The target was a translation elongation factor EFTu/EF1A C-terminal domain-containing protein from Gammaproteobacteria.

Target sequence: MPVEDKWYSIKVEAIVSLLPASESGRVNGITSGYRPNHNFGGPENVEMRMGQITVQNNEWITPGESKPVKIHFIMPDGYVVDLFPGLIWRIQEGGNLVGSGKITKLISSDVPVN

Starting nanobody sequence: QVQLVESGGGLVQAGGSLRLSCAASGYTDSIFVIGWFRQAPGKEREGVAAMFWDGSSSLYADSVKGRFTISRDKGKNTVYLQMDSLKPEDTATYYCAALLKDPDGNLSQQWGQGTQVTVSS

Modelled complex:
Amino acid sequence: MPVEDKWYSIKVEAIVSLLPASESGRVNGITSGYRPNHNFGGPENVEMRMGQITVQNNEWITPGESKPVKIHFIMPDGYVVDLFPGLIWRIQEGGNLVGSGKITKLISSDVPVN
Amino acid sequence: QVQLVESGGGLVQAGGSLRLSCAASGYTDSIFVIGWFRQAPGKEREGVAAMFWDGSSSLYADSVKGRFTISRDKGKNTVYLQMDSLKPEDTATYYCAALLKDPDGNLSQQWGQGTQVTVSS
């Protein structure tokens, strides 16, 4: 019985920028393993995507900083977002905006997991 | 080796609630993402909800947002799908599925056998 494609693994390089703590309320930085909500639709959008962030050299990004990252997005079939260099999106914790990302390179596109 | 076993399906009236369980066993440390899919007769299988194994974030299909909740009981390696305000269009076989990640970063899938949910009007 064939296993149909039900998950997509998408890896990108990006720049992640954290808002200053005075704007987001987040006083701690982030580092590799961070799994926030990714919002590709704008402030009124509630559809989030899942992706794990790996910061270059496992450094920290502190509030107000921007650093290069790799992101491993996991998206179920039917809920894949088209990702391309230059795309900017919102990084949130629940409904709280904590930063943004900008795609710099598509490492692997809509690759079905099997 | 991971096994997934669903339970909790059944017949329920429209507007009712049901909670599905997915018991994960075996080498559960390899689980990266876990979630629920469903397939109605004559339709393609579709994603319903998913979460990182550690519970850090989750995703829902538009058709179930605000009605369904995915959660995990770390003590038992059990993932739940709480389904509230059920509608006849939620009638389907529901599958638990996991993405496993090995130490080299390679992904693979594991699926349960499915549990039937029937919502009557």

Every structure and binding outcome here was predicted by computation, not measured.

## Design 1: S57A

S57A, in the binder's CDR2 (numbered sequentially along the chain), was predicted to be deleterious. The serine had hydrogen-bonded to the backbone of target R35. Alanine has no hydroxyl, which may explain the loss, although the variant could not be placed reliably. The starting nanobody remained the parent.

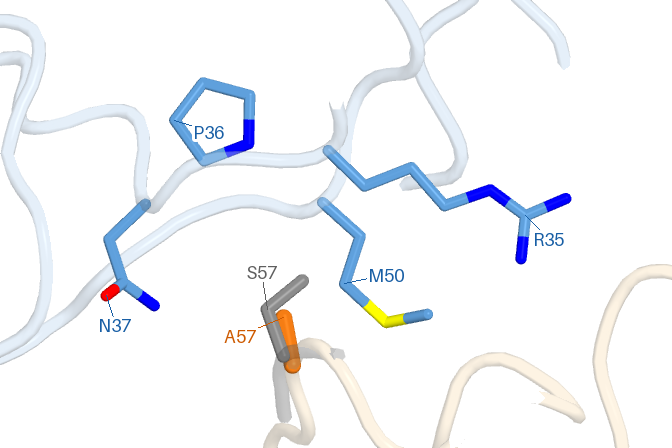
S57A near target R35, P36 and N37, with the old side chain gray, the new one orange and target residues blue. Only one of the repeated predictions is pictured each time, with dashes for its possible hydrogen bonds; the text goes by what most predictions agree on, which may be fewer bonds.

## Design 2: L107N

With L107N in CDR3, computed binding went down sharply. The leucine had rested against target H72 and V113, and the asparagine variant had no dependable pose. A polar amide was probably a poor substitute for that hydrophobic contact.

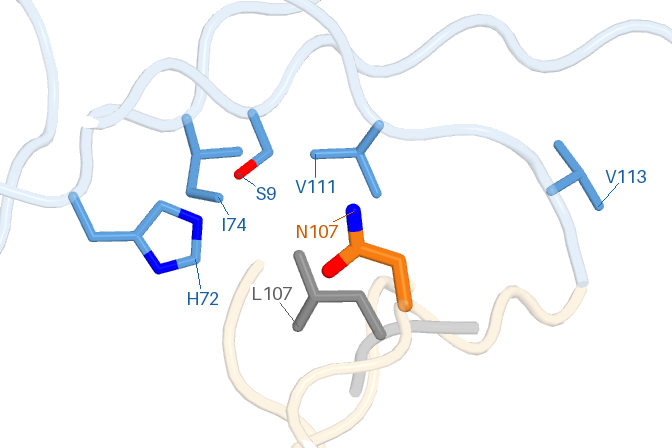
L107N beside target H72, I74 and V113.

## Design 3: Q109I

The CDR3 replacement Q109I came out behind in the prediction. Glutamine had lain against target W7 and hydrogen-bonded to the backbone of target V113, whereas isoleucine, with no polar group, met only target N114. Elsewhere, binder K65 gained a salt bridge to target E47, but binder S57 lost its hydrogen bond.

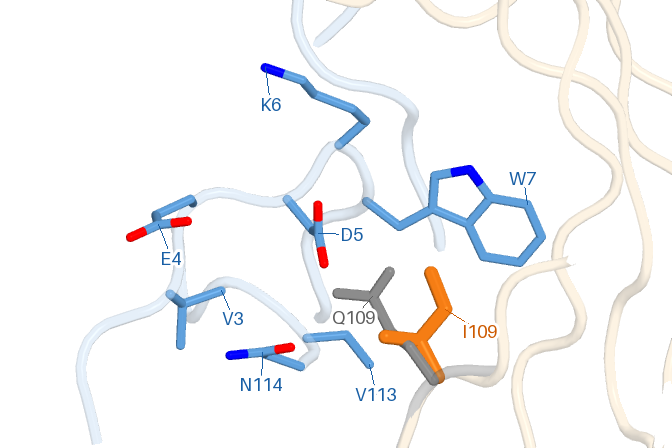
Q109I with target W7, V113 and N114.

## Design 4: S57D

S57D made a much poorer predicted binder, and its placement was uncertain. An acid near target R35 might look attractive, but the serine had bonded to that residue's backbone. Neither aspartate nor alanine can donate a side-chain hydrogen bond, which suggested that the hydroxyl mattered.

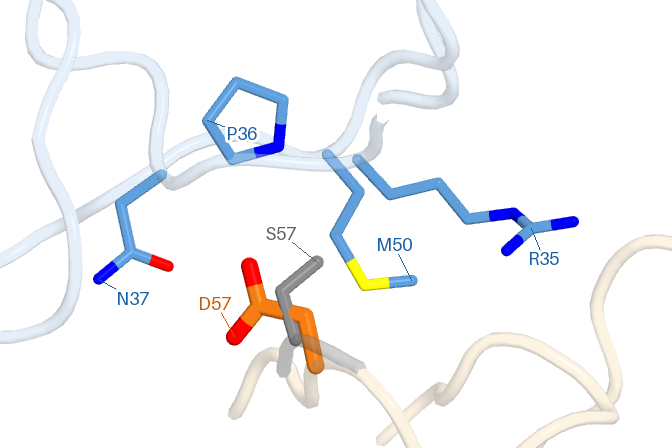
S57D near target R35, P36 and N37.

## Design 5: L99Y

L99Y, in CDR3, was predicted to be strongly deleterious. Leucine had nestled among target W7, I74 and V113, all hydrophobic. No trustworthy arrangement emerged with tyrosine, whose larger, rigid ring may not have fitted there.

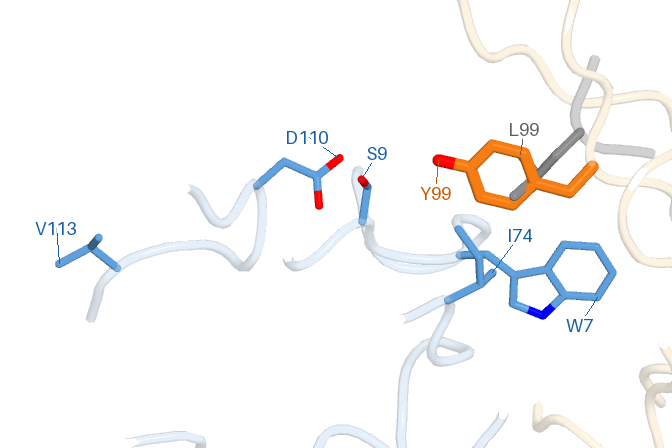
L99Y among target W7, I74 and V113.

## Design 6: F52W and S108Y

F52W in CDR2 and S108Y in CDR3 together came out ahead in the prediction. Tryptophan kept the phenylalanine's contacts with target R35, M50 and G51, and its broader ring also reached Q52 and I74. Tyrosine lay against target V113, which serine had only grazed.

Binder L99 and L107 shifted their packing from target V113 to P112, and the hydrogen bond from binder Q109 moved likewise. Greater surface coverage plausibly helped, but neither replacement could be credited alone. Both entered the new parent.

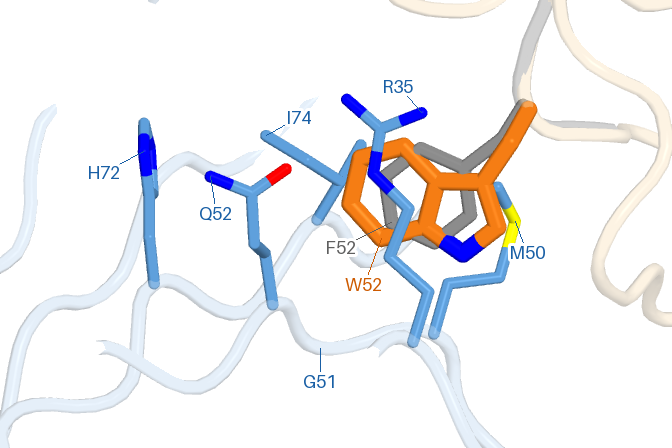
F52W with target R35, M50, G51, Q52 and I74.

## Design 7: S56Q

With S56Q in CDR2, computed binding went up. In the parent, serine scarcely reached target R35. The longer glutamine lay against it and hydrogen-bonded to the backbone of target G33 and R35, while binder D54 also gained packing against that arginine. Extra reach with a polar tip seemed to suit this loop, and Q56 was carried forward.

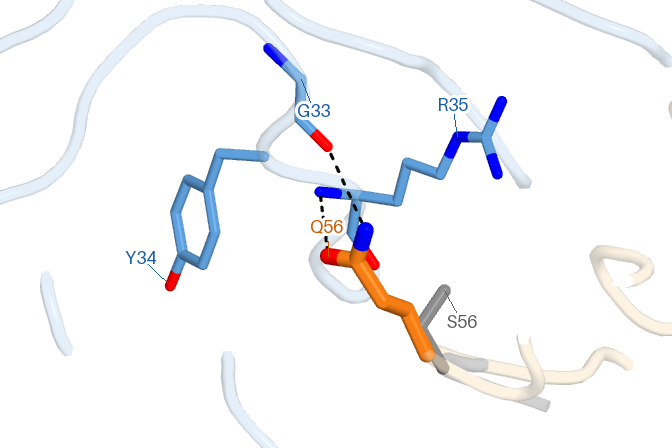
S56Q beside target G33, Y34 and R35.

## Design 8: K101H

K101H, in CDR3, was predicted to be neutral. Lysine had only brushed target H72, and histidine made no consistent contact, so the position appeared to contribute little. The parent kept K101.

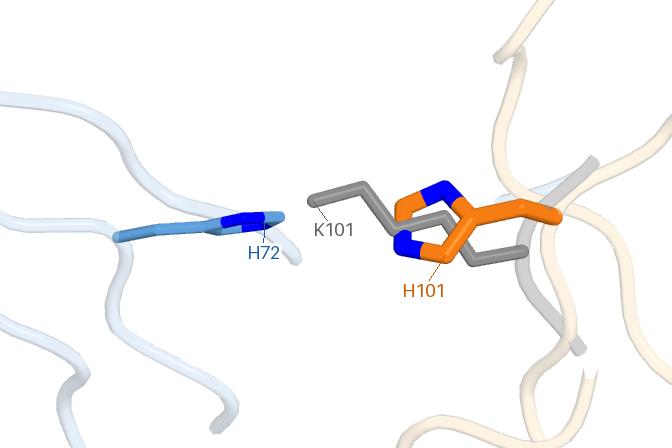
K101H near target H72.

## Design 9: L107R

L107R came out far behind in the prediction. Arginine preserved the main-chain hydrogen bond to target V113 but gave up the leucine's packing against target P112. It formed a salt bridge with target D110 while also approaching the positive target K11. Binder F32 lost contact with target H72, and binder Q109 with target W7. Repulsion and lost packing apparently outweighed the new ion pair.

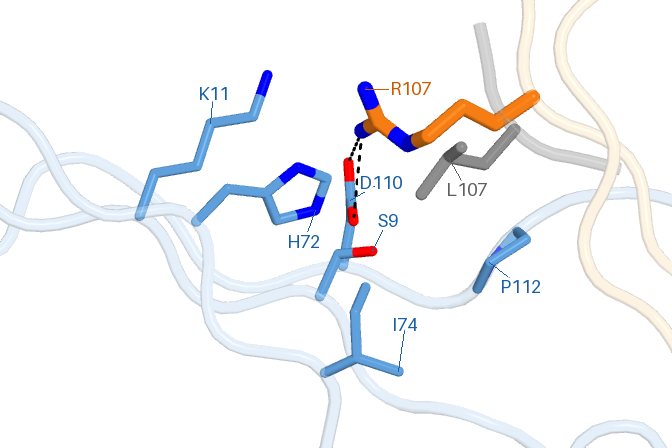
L107R with target K11, D110 and P112.

## Design 10: L99W

L99W sent computed binding steeply down. Leucine had touched target W7, I74 and P112, and the tryptophan variant could not be positioned with confidence. Taken with L99Y, this suggested too little room for an aromatic ring.

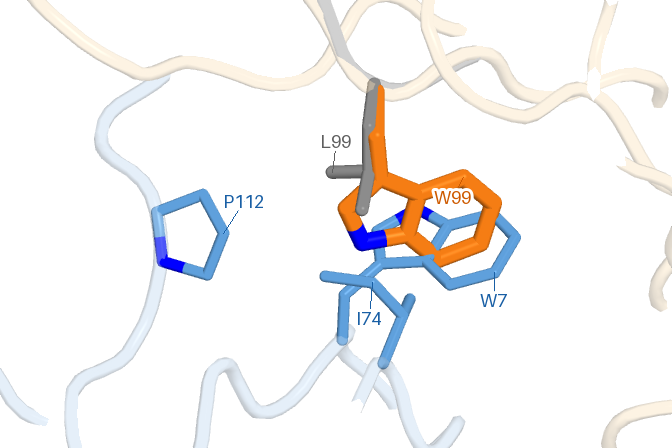
L99W laid onto the parent's pose, beside target W7, I74 and P112.

## Design 11: Q56S and A97L

Pairing Q56S with the CDR3 replacement A97L gave a far poorer predicted binder, with no well-defined pose. Serine removed the amide that had bonded to target G33 and R35, and leucine added bulk where alanine had sat against target W7. Undoing S56Q should have cost only its earlier gain, so crowding at position 97 probably added to the loss.

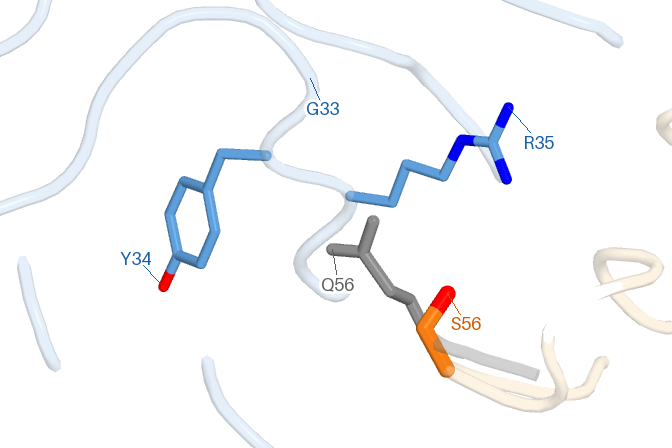
Q56S beside target G33, Y34 and R35.

## Design 12: W52Q

W52Q was predicted to be highly deleterious. The tryptophan had spanned target R35, M50, G51, Q52 and I74. Where the glutamine variant sat was unclear, but a slender polar side chain was unlikely to cover the same surface.

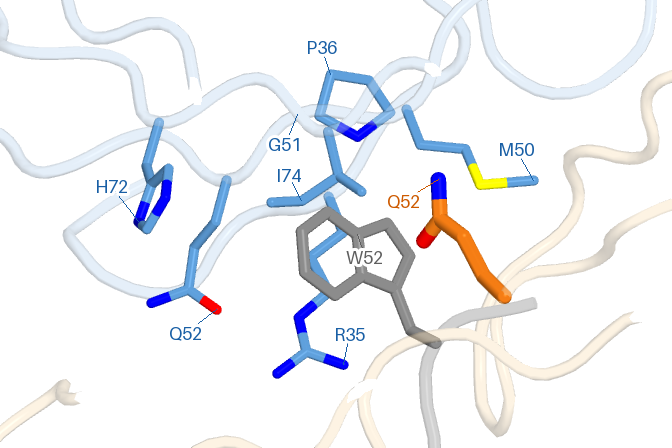
Binder W52Q with target R35, M50, G51, Q52 and I74.

## Design 13: D54E

With D54E in CDR2, computed binding went down markedly. Aspartate had both leaned on target R35 and formed a salt bridge with it, whereas glutamate made only a backbone hydrogen bond to it. Binder Q56 also lost its hydrogen bonds and packing there. The charge was unchanged, so one extra methylene seemed enough to disturb the network.

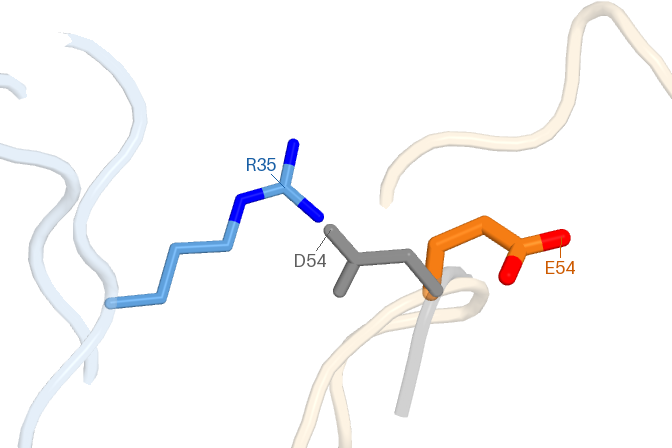
D54E next to target R35.

## Design 14: V33T and D54E

V33T in CDR1, combined with D54E, came out far behind in the prediction and lacked a reliable pose. Threonine introduced a hydroxyl where valine had met hydrophobic target W7, M50 and I74. Because D54E alone had already broken the salt bridge and caused a large drop, the effect of V33T remained unknown.

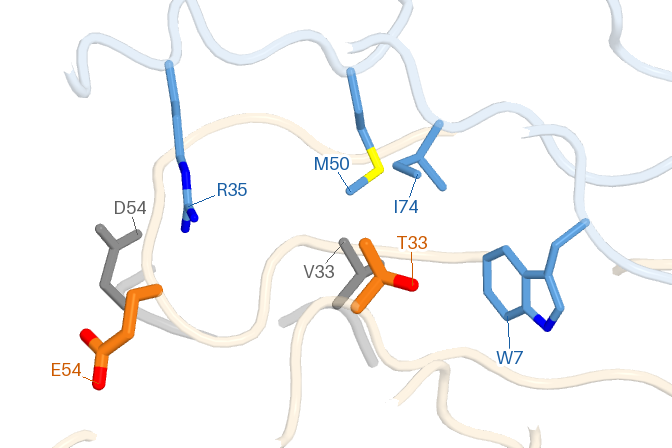
V33T and D54E with target W7, R35, M50 and I74.

## Design 15: D54G

D54G yielded a much poorer predicted binder whose position was unresolved. Glycine removed the side chain that had paired with target R35. Since both lengthening and removing it were costly, the site appeared to favor aspartate's particular charge and reach.

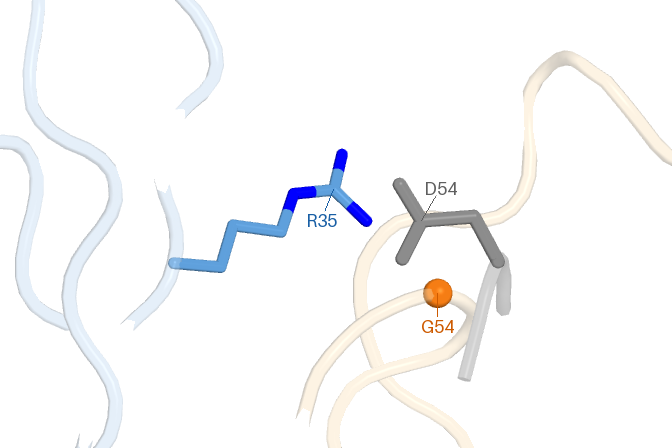
D54G next to target R35.

## Design 16: L59F

L59F, in CDR2, was predicted to be beneficial. Phenylalanine retained the leucine's contacts with target M50 and P76 and exchanged target R49 for Y79. Methionine, proline and tyrosine all make good partners for an aromatic ring, which may explain the gain. Binder D62 traded packing for a backbone hydrogen bond to target E47, and binder K65 lost its hydrogen bond to target V46. F59 joined the parent.

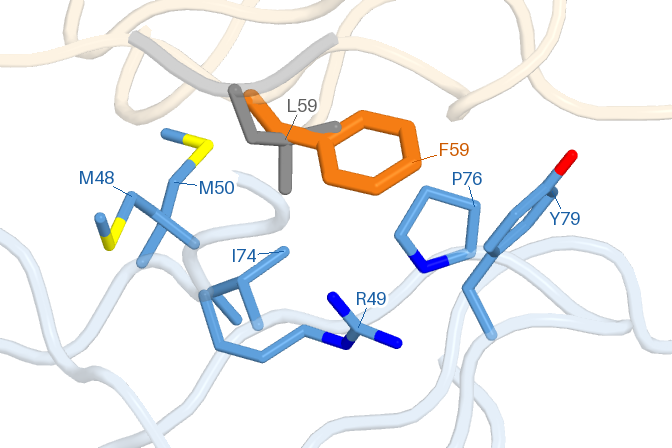
L59F among target R49, M50, P76 and Y79.

## Design 17: L107R

On the parent carrying F59, L107R was predicted to be strongly deleterious. As before, arginine exchanged contact with target P112 for a salt bridge to target D110, close to the like-charged K11. This time its main-chain bond to target V113 disappeared too. Binder L99 and Y108 lost packing against target P112 and V113, respectively, and binder Q109 lost its hydrogen bond to target P112.

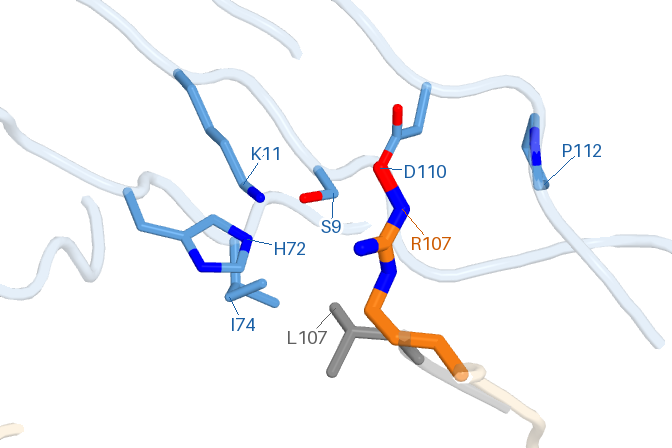
L107R near target K11, D110 and P112.

## Design 18: G35S

G35S, in CDR1, came out far behind in the prediction. Serine pressed against target W7, which glycine had hardly touched. However, binder V33 and W52 lost contact with target I74, and binder F37 with target P76. Even this small side chain may have wedged the surfaces apart.

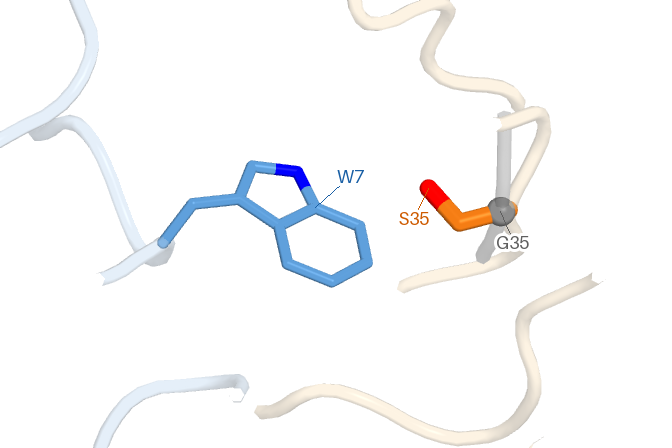
G35S beside target W7.

## The overall best

Design 16, carrying F52W, S56Q, L59F and S108Y, was the best design. It was a far better predicted binder than the starting nanobody, and its interface was modelled with confidence.

Final sequence: QVQLVESGGGLVQAGGSLRLSCAASGYTDSIFVIGWFRQAPGKEREGVAAMWWDGQSSFYADSVKGRFTISRDKGKNTVYLQMDSLKPEDTATYYCAALLKDPDGNLYQQWGQGTQVTVSS

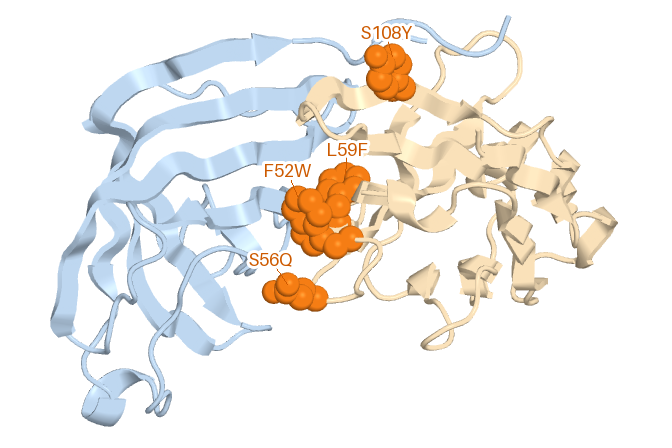
The final complex, with the target pale blue, the binder pale orange and side chains that differ from the start as orange spheres.

## What this target wants

Over the target's strand residues W7, M50 and I74, the predictions favored closely fitted hydrophobic side chains: binder V33, A97 and L99, a broad ring at W52, and glycine at position 35. Binder F59 extended that cover to target P76 and Y79.

At the target's R35 loop, they favored precise polar geometry, with binder D54 supplying the salt bridge and binder Q56 and S57 bonding to the backbone. Along the target's P112 and V113, they favored a hydrophobic binder L107 and a hydrogen-bonding Q109. Binder Y108 packed there too, although it was introduced only together with W52.

The predictions argued against aromatic rings at binder position 99, added bulk at 35 and probably 97, polar or charged replacements at 107, glutamine at 52 and isoleucine at 109. They also disfavored losing the hydroxyl at 57 or altering the aspartate at 54, even to glutamate.